# Fitting a helical minibinder to a phage protein

The target, a phage protein, poses a problem of shape and polarity: its site mixes aromatic and aliphatic side chains with polar and charged ones. A binder has to cover the oily surface without stranding polar groups away from water. Here the starting point is a 71-residue minibinder that meets the site with its first two helices.

Target sequence: MVNIKIVRGYYLTGLGQEPLAYYFKITEDFPEFRTIKAGDVALTFYQNGEAITSIPALIRVDGVIELEKQVLEFLKSEKKDHFPMLPLVGVYEHFDPLRFNTMMTVFEGLKAEIKCLAKVNYVQGDLFEFIQGGEG

Starting binder: SRPLTPRERDAFGAAFFQILWKAMENGVSEELKRDMAEVYANPNSYEKRYRVVKKHGTPEQVAAVERALEQ

Backbone model:
Amino acid sequence: MVNIKIVRGYYLTGLGQEPLAYYFKITEDFPEFRTIKAGDVALTFYQNGEAITSIPALIRVDGVIELEKQVLEFLKSEKKDHFPMLPLVGVYEHFDPLRFNTMMTVFEGLKAEIKCLAKVNYVQGDLFEFIQGGEG
Amino acid sequence: SRPLTPRERDAFGAAFFQILWKAMENGVSEELKRDMAEVYANPNSYEKRYRVVKKHGTPEQVAAVERALEQ
Repeated sequence: MVNIKIVRGYYLTGLGQEPLAYYFKITEDFPEFRTIKAGDVALTFYQNGEAITSIPALIRVDGVIELEKQVLEFLKSEKKDHFPMLPLVGVYEHFDPLRFNTMMTVFEGLKAEIKCLAKVNYVQGDLFEFIQGGEG
Repeated sequence: SRPLTPRERDAFGAAFFQILWKAMENGVSEELKRDMAEVYANPNSYEKRYRVVKKHGTPEQVAAVERALEQ
């Protein structure tokens, strides 16, 4: 049986901290499971229909819910509403906004590069199949 | 082959994000870029997704995606 904690946090955007709290689920295999605390900045993601990457997002941790009865209430709510809580990906012990913004720019460039490479590979594959008489 | 379950999609998404994010700290290899491009071009392929995590991920990340398959 895997131990679970519920993390309450507020999304951080370029406009500041969003006013509505959201809840996230972490398990014992999460590296910061034992040390995550209020005040931490944590990395999560939005799910989307894209196959390879999610949209990165930051939260400021407001609280960690560890009491078994409270955790079970959150899990019951999750199941009843059919709306799974998102996981956390990592925690920043020393959050640096300038470094993070640089990383976001690099990440957007990387995604664009991967998409471009996927298109080139598709075109090359079709051409090679056509040249070799691989039309089928 | 079969459609990915929501749990599988979530587990792979988390693993891919972690792999790419960490790789950016040290320079993203050309092999990782090509392997991710294969996933992007074949979004329903479990095997291409698993290959990325197996080849580029940590043992903990491999375990996480394998747990999603088991349940």

All structures and binding outcomes described here come from computation, not measurement. Each candidate carries mutations in the binder and is compared with the running best, initially the starting design.

## The central faces of helices 1 and 2

Problem: What follows from W to M at position 21 in helix 1, together with Y to G at position 40 in helix 2?

Solution: Predicted binding is far weaker. Binder W21 originally lies against target L43, F100, M103, M104 and F107, and binder Y40 against target I52, K115 and A118. With both rings gone, the candidate cannot be placed reliably, and the paired change does not reveal each mutation's share.

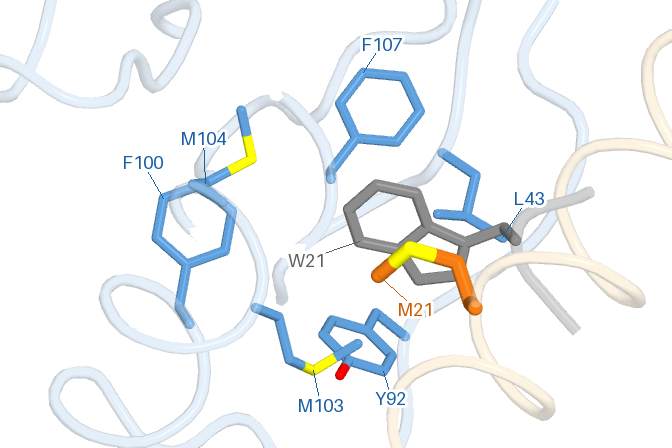
W to M at position 21, with the old side chain gray, the new one orange, and target residues including L43, F100 and F107 blue. Here and below, any dashes link polar atoms that lie close in one sampled model; the discussion ignores those that don't recur across predictions.

Problem: How does W to L at position 21 fare alone?

Solution: It underperforms greatly in silico, and no dependable binding arrangement emerges. Leucine is hydrophobic, but probably too small to fill the space that tryptophan's broad ring occupies among target L43, F100 and F107.

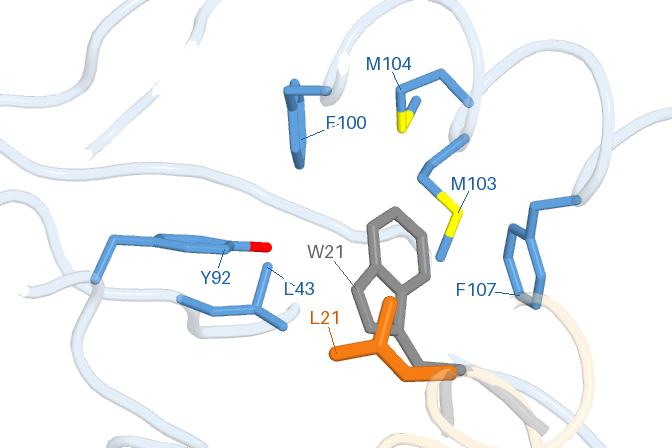
W to L at position 21, overlaid on the earlier pose beside target L43, F100 and F107.

Problem: What about W to M at position 21 by itself?

Solution: The predicted effect is strongly negative. Of tryptophan's partners, methionine keeps only target M103. Binder F17 also loses target F107, while binder V39 and Y40 lose target I52, suggesting that tryptophan helps seat both helices.

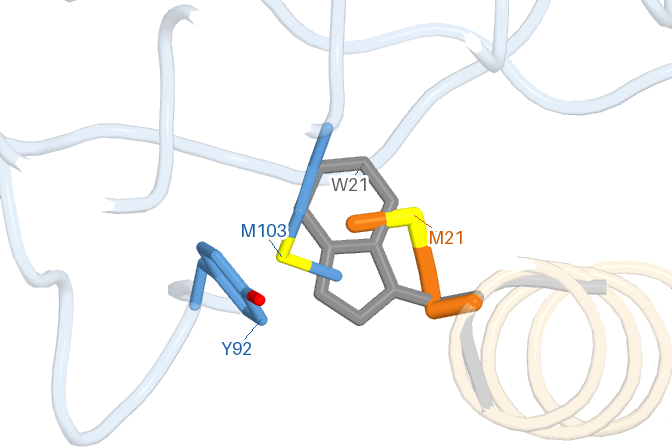
W to M at position 21 near target Y92 and M103, with the old binder overlaid on the new pose.

Problem: What does A to V at position 37 in helix 2 do?

Solution: This candidate is predicted to bind much more weakly. Valine keeps alanine's contacts with target L117 and A118 and adds I114, but binder W21 loses target L43. The branched side chain may wedge the binder out of position, so an added contact need not mean a better fit.

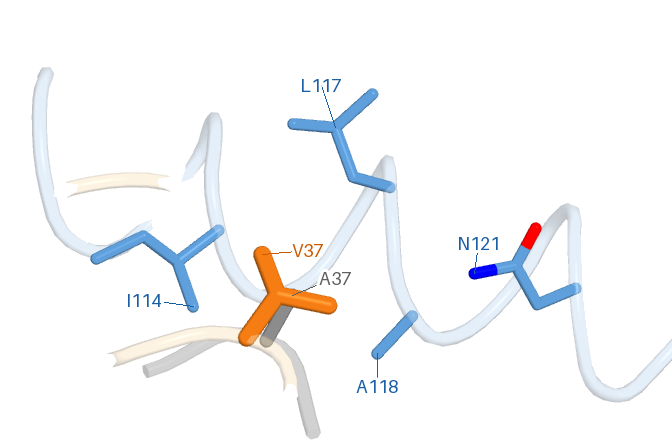
A to V at position 37, with target I114, L117, A118 and N121.

Problem: Helix 1 receives F to A at position 17 and W to L at position 21. What happens?

Solution: Predicted binding is much weaker. Binder F17 had nestled against target L43, P56, V89 and F107, whereas alanine only grazes T44, F45, S54 and P56. Leucine at position 21 retains just target L43 and M103. Contacts shift along the helix, with binder A14 losing target F45 and binder R9 gaining target Q47, but the new ones apparently cannot replace the buried rings.

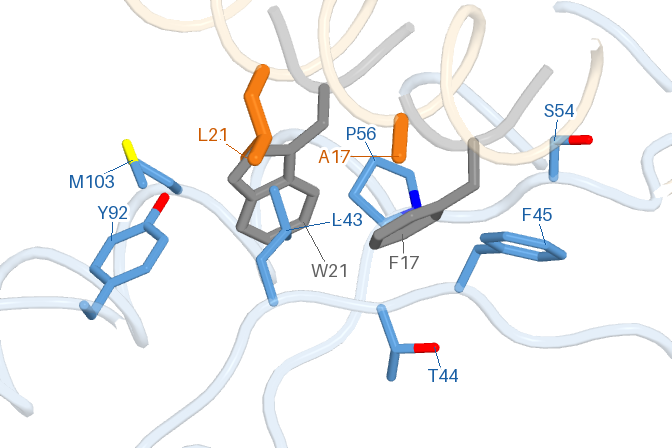
F to A at position 17 and W to L at position 21, with target L43, F45, P56 and M103.

Problem: How does helix 2 respond to A to V at position 37 plus Y to W at position 40?

Solution: The pair underperforms by a wide margin in silico. The original residues cover target I52, K115, L117 and A118, while the enlarged pair yields no trustworthy complex. Crowding is plausible, but valine alone already does badly, so tryptophan's effect is unknown.

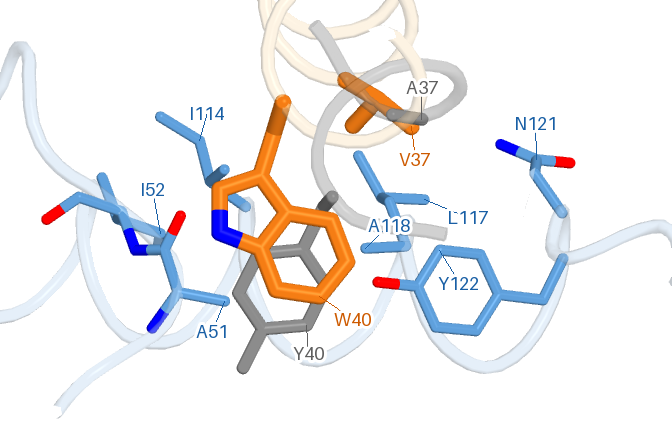
A to V at position 37 and Y to W at position 40, with target I52, I114, L117 and A118.

Problem: What is the effect of K to L at position 33 in helix 2?

Solution: The predicted effect is sharply negative. Binder K33 rests against target L110 and forms a salt bridge with target E113. Leucine offers hydrocarbon but no charge, and the binder's placement becomes uncertain, which suggests that the ion pair matters.

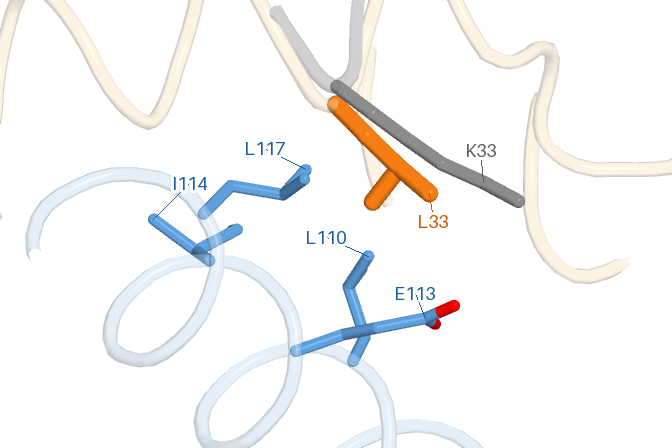
K to L at position 33, with target L110, E113, I114 and L117.

Problem: What comes of L to N at position 20 in helix 1, with E to Q at position 38 in helix 2?

Solution: The candidate is predicted to bind far more weakly and has no convincing docked structure. Binder L20 had contacted target F107 and L110, whereas binder E38 only brushed target N121. A polar amide on that oily patch is the likelier cause, although neither mutation is isolated.

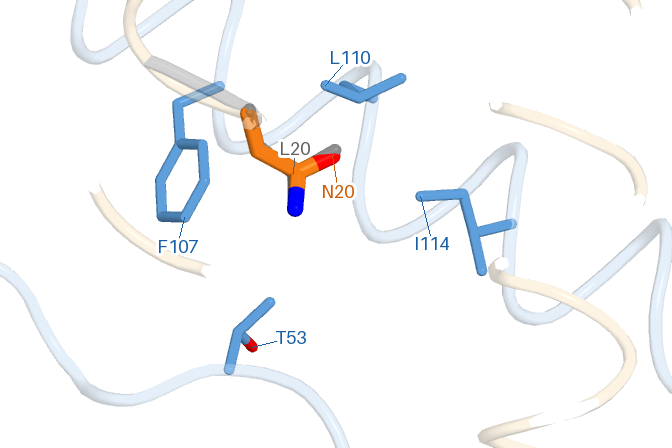
L to N at position 20, overlaid on the earlier pose beside target F107, L110 and I114.

## The loop after helix 2

Problem: Does P to L at position 43, in a binder loop, change anything?

Solution: Predicted binding is about the same. Neither residue touches the target consistently, which probably explains the tolerance. Elsewhere, binder D10 gains a backbone hydrogen bond to target Q47, binder F16 gains target A51, and binder V39 loses target I52. The mutation is not kept.

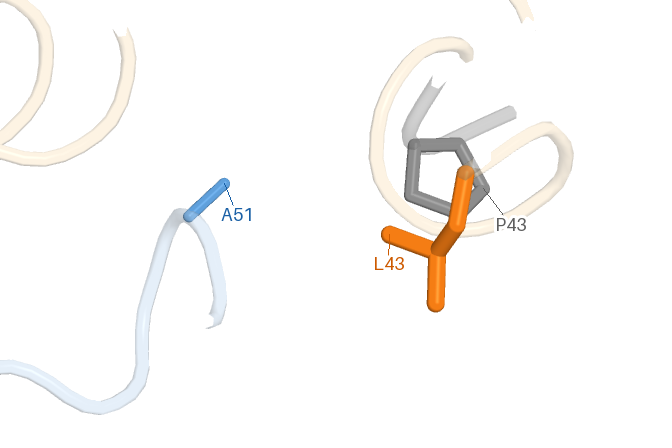
P to L at position 43, with target A51.

## Along helix 1 and across to helix 2

Problem: What results from W to A at position 21 with M to G at position 24, both in helix 1?

Solution: This candidate underperforms severely in silico, with no reliable fit to the target. It gives up the tryptophan ring along with methionine's contacts to target M103, V106, F107 and L110. Lost hydrophobic surface is a likely reason, and glycine may also loosen the helix.

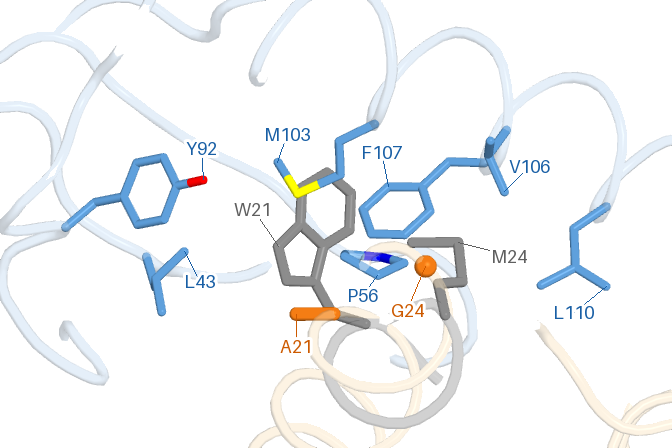
W to A at position 21 and M to G at position 24, with target L43, M103, V106 and F107.

Problem: How does D to L at position 10, early in helix 1, fare?

Solution: It is predicted to bind more tightly. Aspartate only skims target Q47, while leucine settles against Q47, P84 and L86. Replacing a charge that is costly to bury with a nonpolar side chain plausibly extends the hydrophobic interface. This candidate becomes the running best, and binder L10 is carried forward.

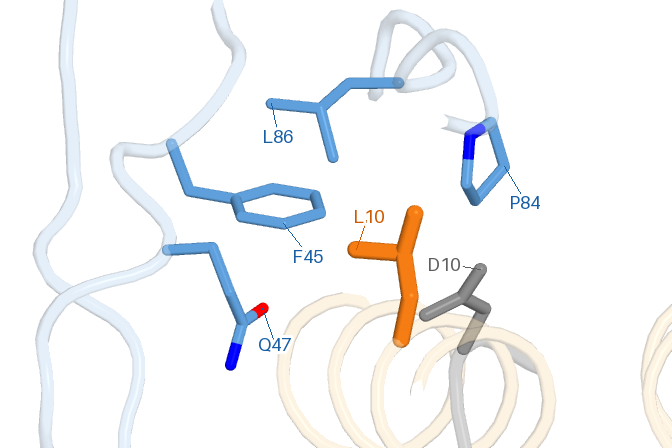
D to L at position 10, with target F45, Q47, P84 and L86.

Problem: What does K to E at position 33 do?

Solution: Predicted binding is far weaker, and the bound arrangement is uncertain. Lysine's salt bridge to target E113 cannot form, and glutamate would probably repel that residue. Together with the leucine result, this points to a need for positive charge here.

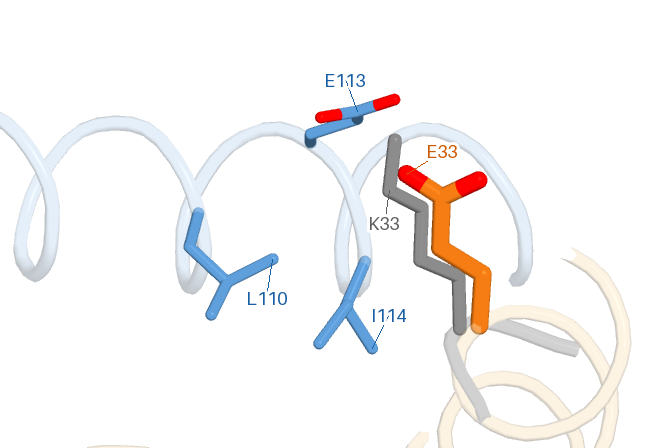
K to E at position 33, overlaid on the earlier pose beside target L110, E113 and I114.

Problem: What happens with L to I at position 20 and R to K at position 34 in helix 2?

Solution: The predicted effect is negative. Isoleucine keeps target F107 but loses L110, while neither residue at position 34 has a lasting target contact. Binder L10 also trades target Q47 for F45. The lost packing at position 20 is a possible cause, though this pair alone cannot establish it.

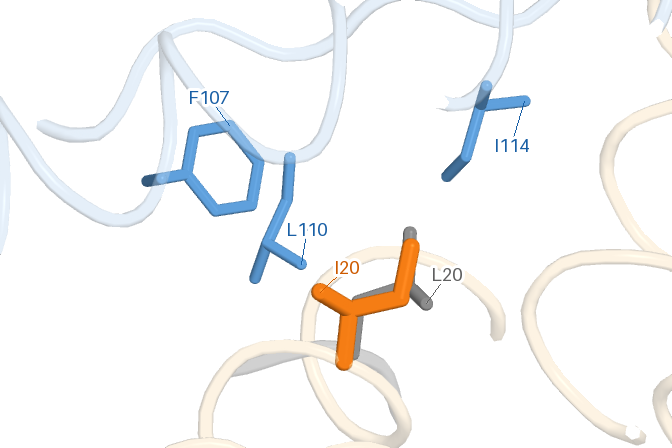
L to I at position 20, with target F107, L110 and I114.

Problem: What about R to S at position 7, near the start of helix 1?

Solution: Predicted binding is essentially unchanged. Arginine makes only glancing contact with target P84, and serine has no stable partner, so the position seems to contribute little. Binder L10 loses target Q47 without evident net cost. The running best keeps its arginine.

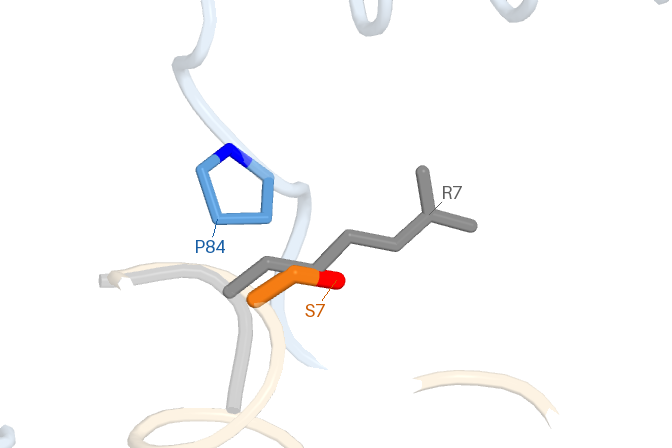
R to S at position 7, with target P84.

Problem: How does L to N at position 20 fare alongside R to I at position 34?

Solution: The combination underperforms heavily in silico and gives no credible bound structure. In the running best, binder R34 has no regular partner, while binder L20 lies on target F107 and L110. Both candidates containing asparagine do badly, which implicates polarity at position 20 without isolating it.

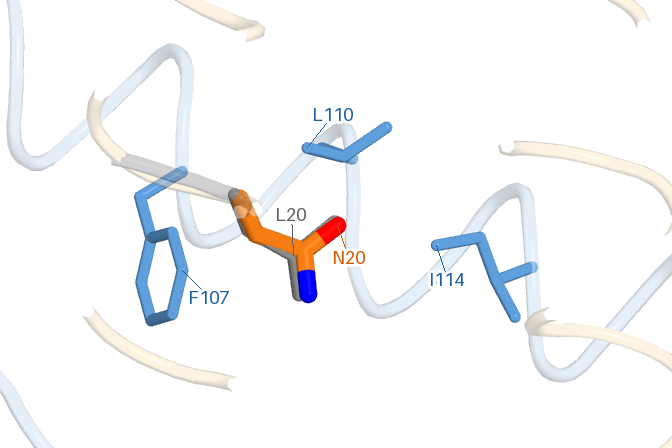
L to N at position 20, superimposed on the earlier pose with target F107, L110 and I114.

Problem: What does L to I at position 20 do alone?

Solution: The candidate is predicted to bind more weakly. Contact with target F107 again survives while L110 is lost, so the change at position 34 is not needed for a decline. Isoleucine branches closer to the backbone than leucine and apparently cannot span the same patch.

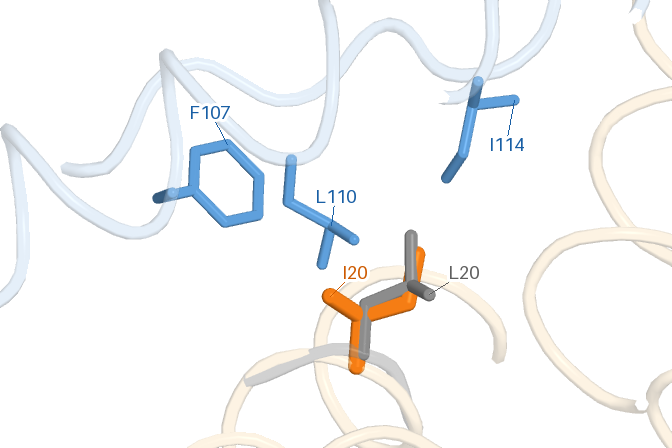
L to I at position 20, beside target F107, L110 and I114.

Problem: What follows from Q to Y at position 18 in helix 1?

Solution: Predicted binding is weaker. Tyrosine contacts target V89 just as glutamine does, gaining no new partner, while binder L10 loses target Q47. That same loss accompanies the neutral mutation at position 7, so the contacts do not explain this result well.

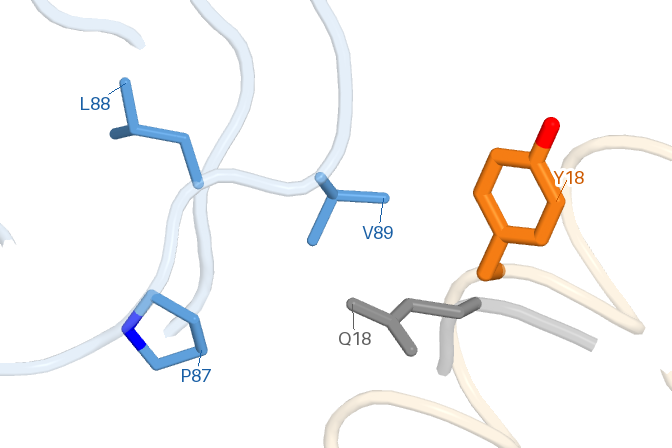
Q to Y at position 18, with target P87, L88 and V89.

Problem: Helix 1 receives G to A at position 13 and M to V at position 24. What is the result?

Solution: The candidate outperforms the running best in silico. Like glycine, alanine lightly touches target Q47 and S54, and it also brushes F45. Valine keeps target M103, V106 and F107 but gives up L110. Binder P6 gains target P84 and binder L10 gains target F45, although binder R7 now approaches the similarly charged target K25. Alanine may steady the helix, or valine may let it settle differently, but neither can be credited separately. Both mutations are kept.

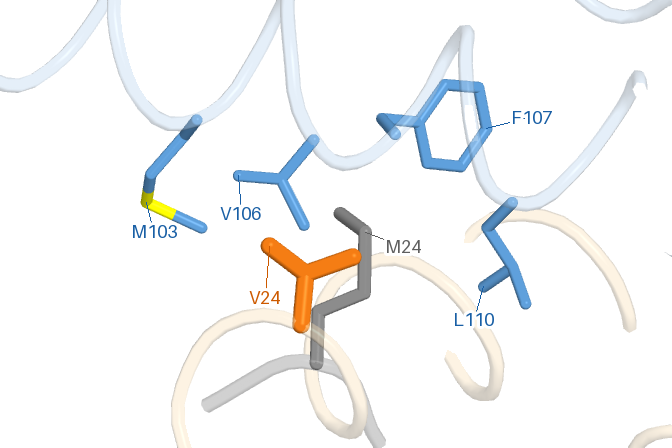
M to V at position 24, with target M103, V106, F107 and L110.

## The whole interface

The best design overall combines D to L at position 10, G to A at position 13 and M to V at position 24. It is predicted to bind far more tightly than the starting design, and its interface is modelled with confidence.

Final binder: SRPLTPRERLAFAAAFFQILWKAVENGVSEELKRDMAEVYANPNSYEKRYRVVKKHGTPEQVAAVERALEQ

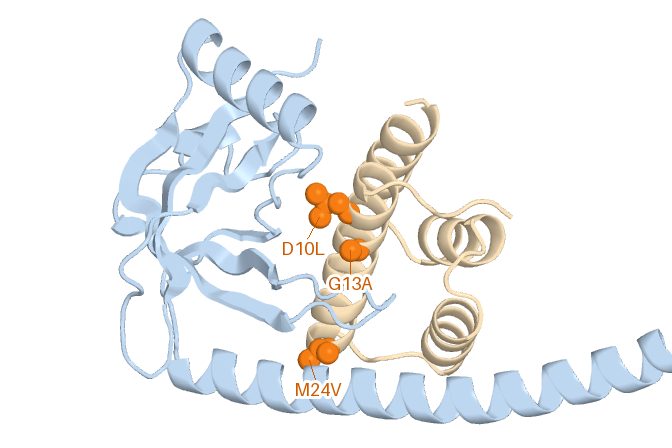
The final complex, with the target pale blue, the binder pale orange, and side chains that differ from the start as orange spheres.

The predictions favor a hydrophobic face on helix 1, centered on binder W21 among target L43, F100, M103, M104 and F107. Binder F17 packs broadly beside it, though it is never changed alone. Leucine suits position 20, against target F107 and L110, and position 10, against target F45, P84 and L86. Alanine at position 13 and valine at position 24 are favored as a pair.

On helix 2, the predictions favor a positive lysine at position 33 opposite target E113 and a small alanine at position 37 against target L117 and A118. Binder Y40 stays on target I52 and K115, with its individual importance untested. They argue against shrinking position 21, putting isoleucine or, probably, a polar residue at 20, removing or reversing the charge at 33, and adding the bulk of valine at 37 or tyrosine at 18.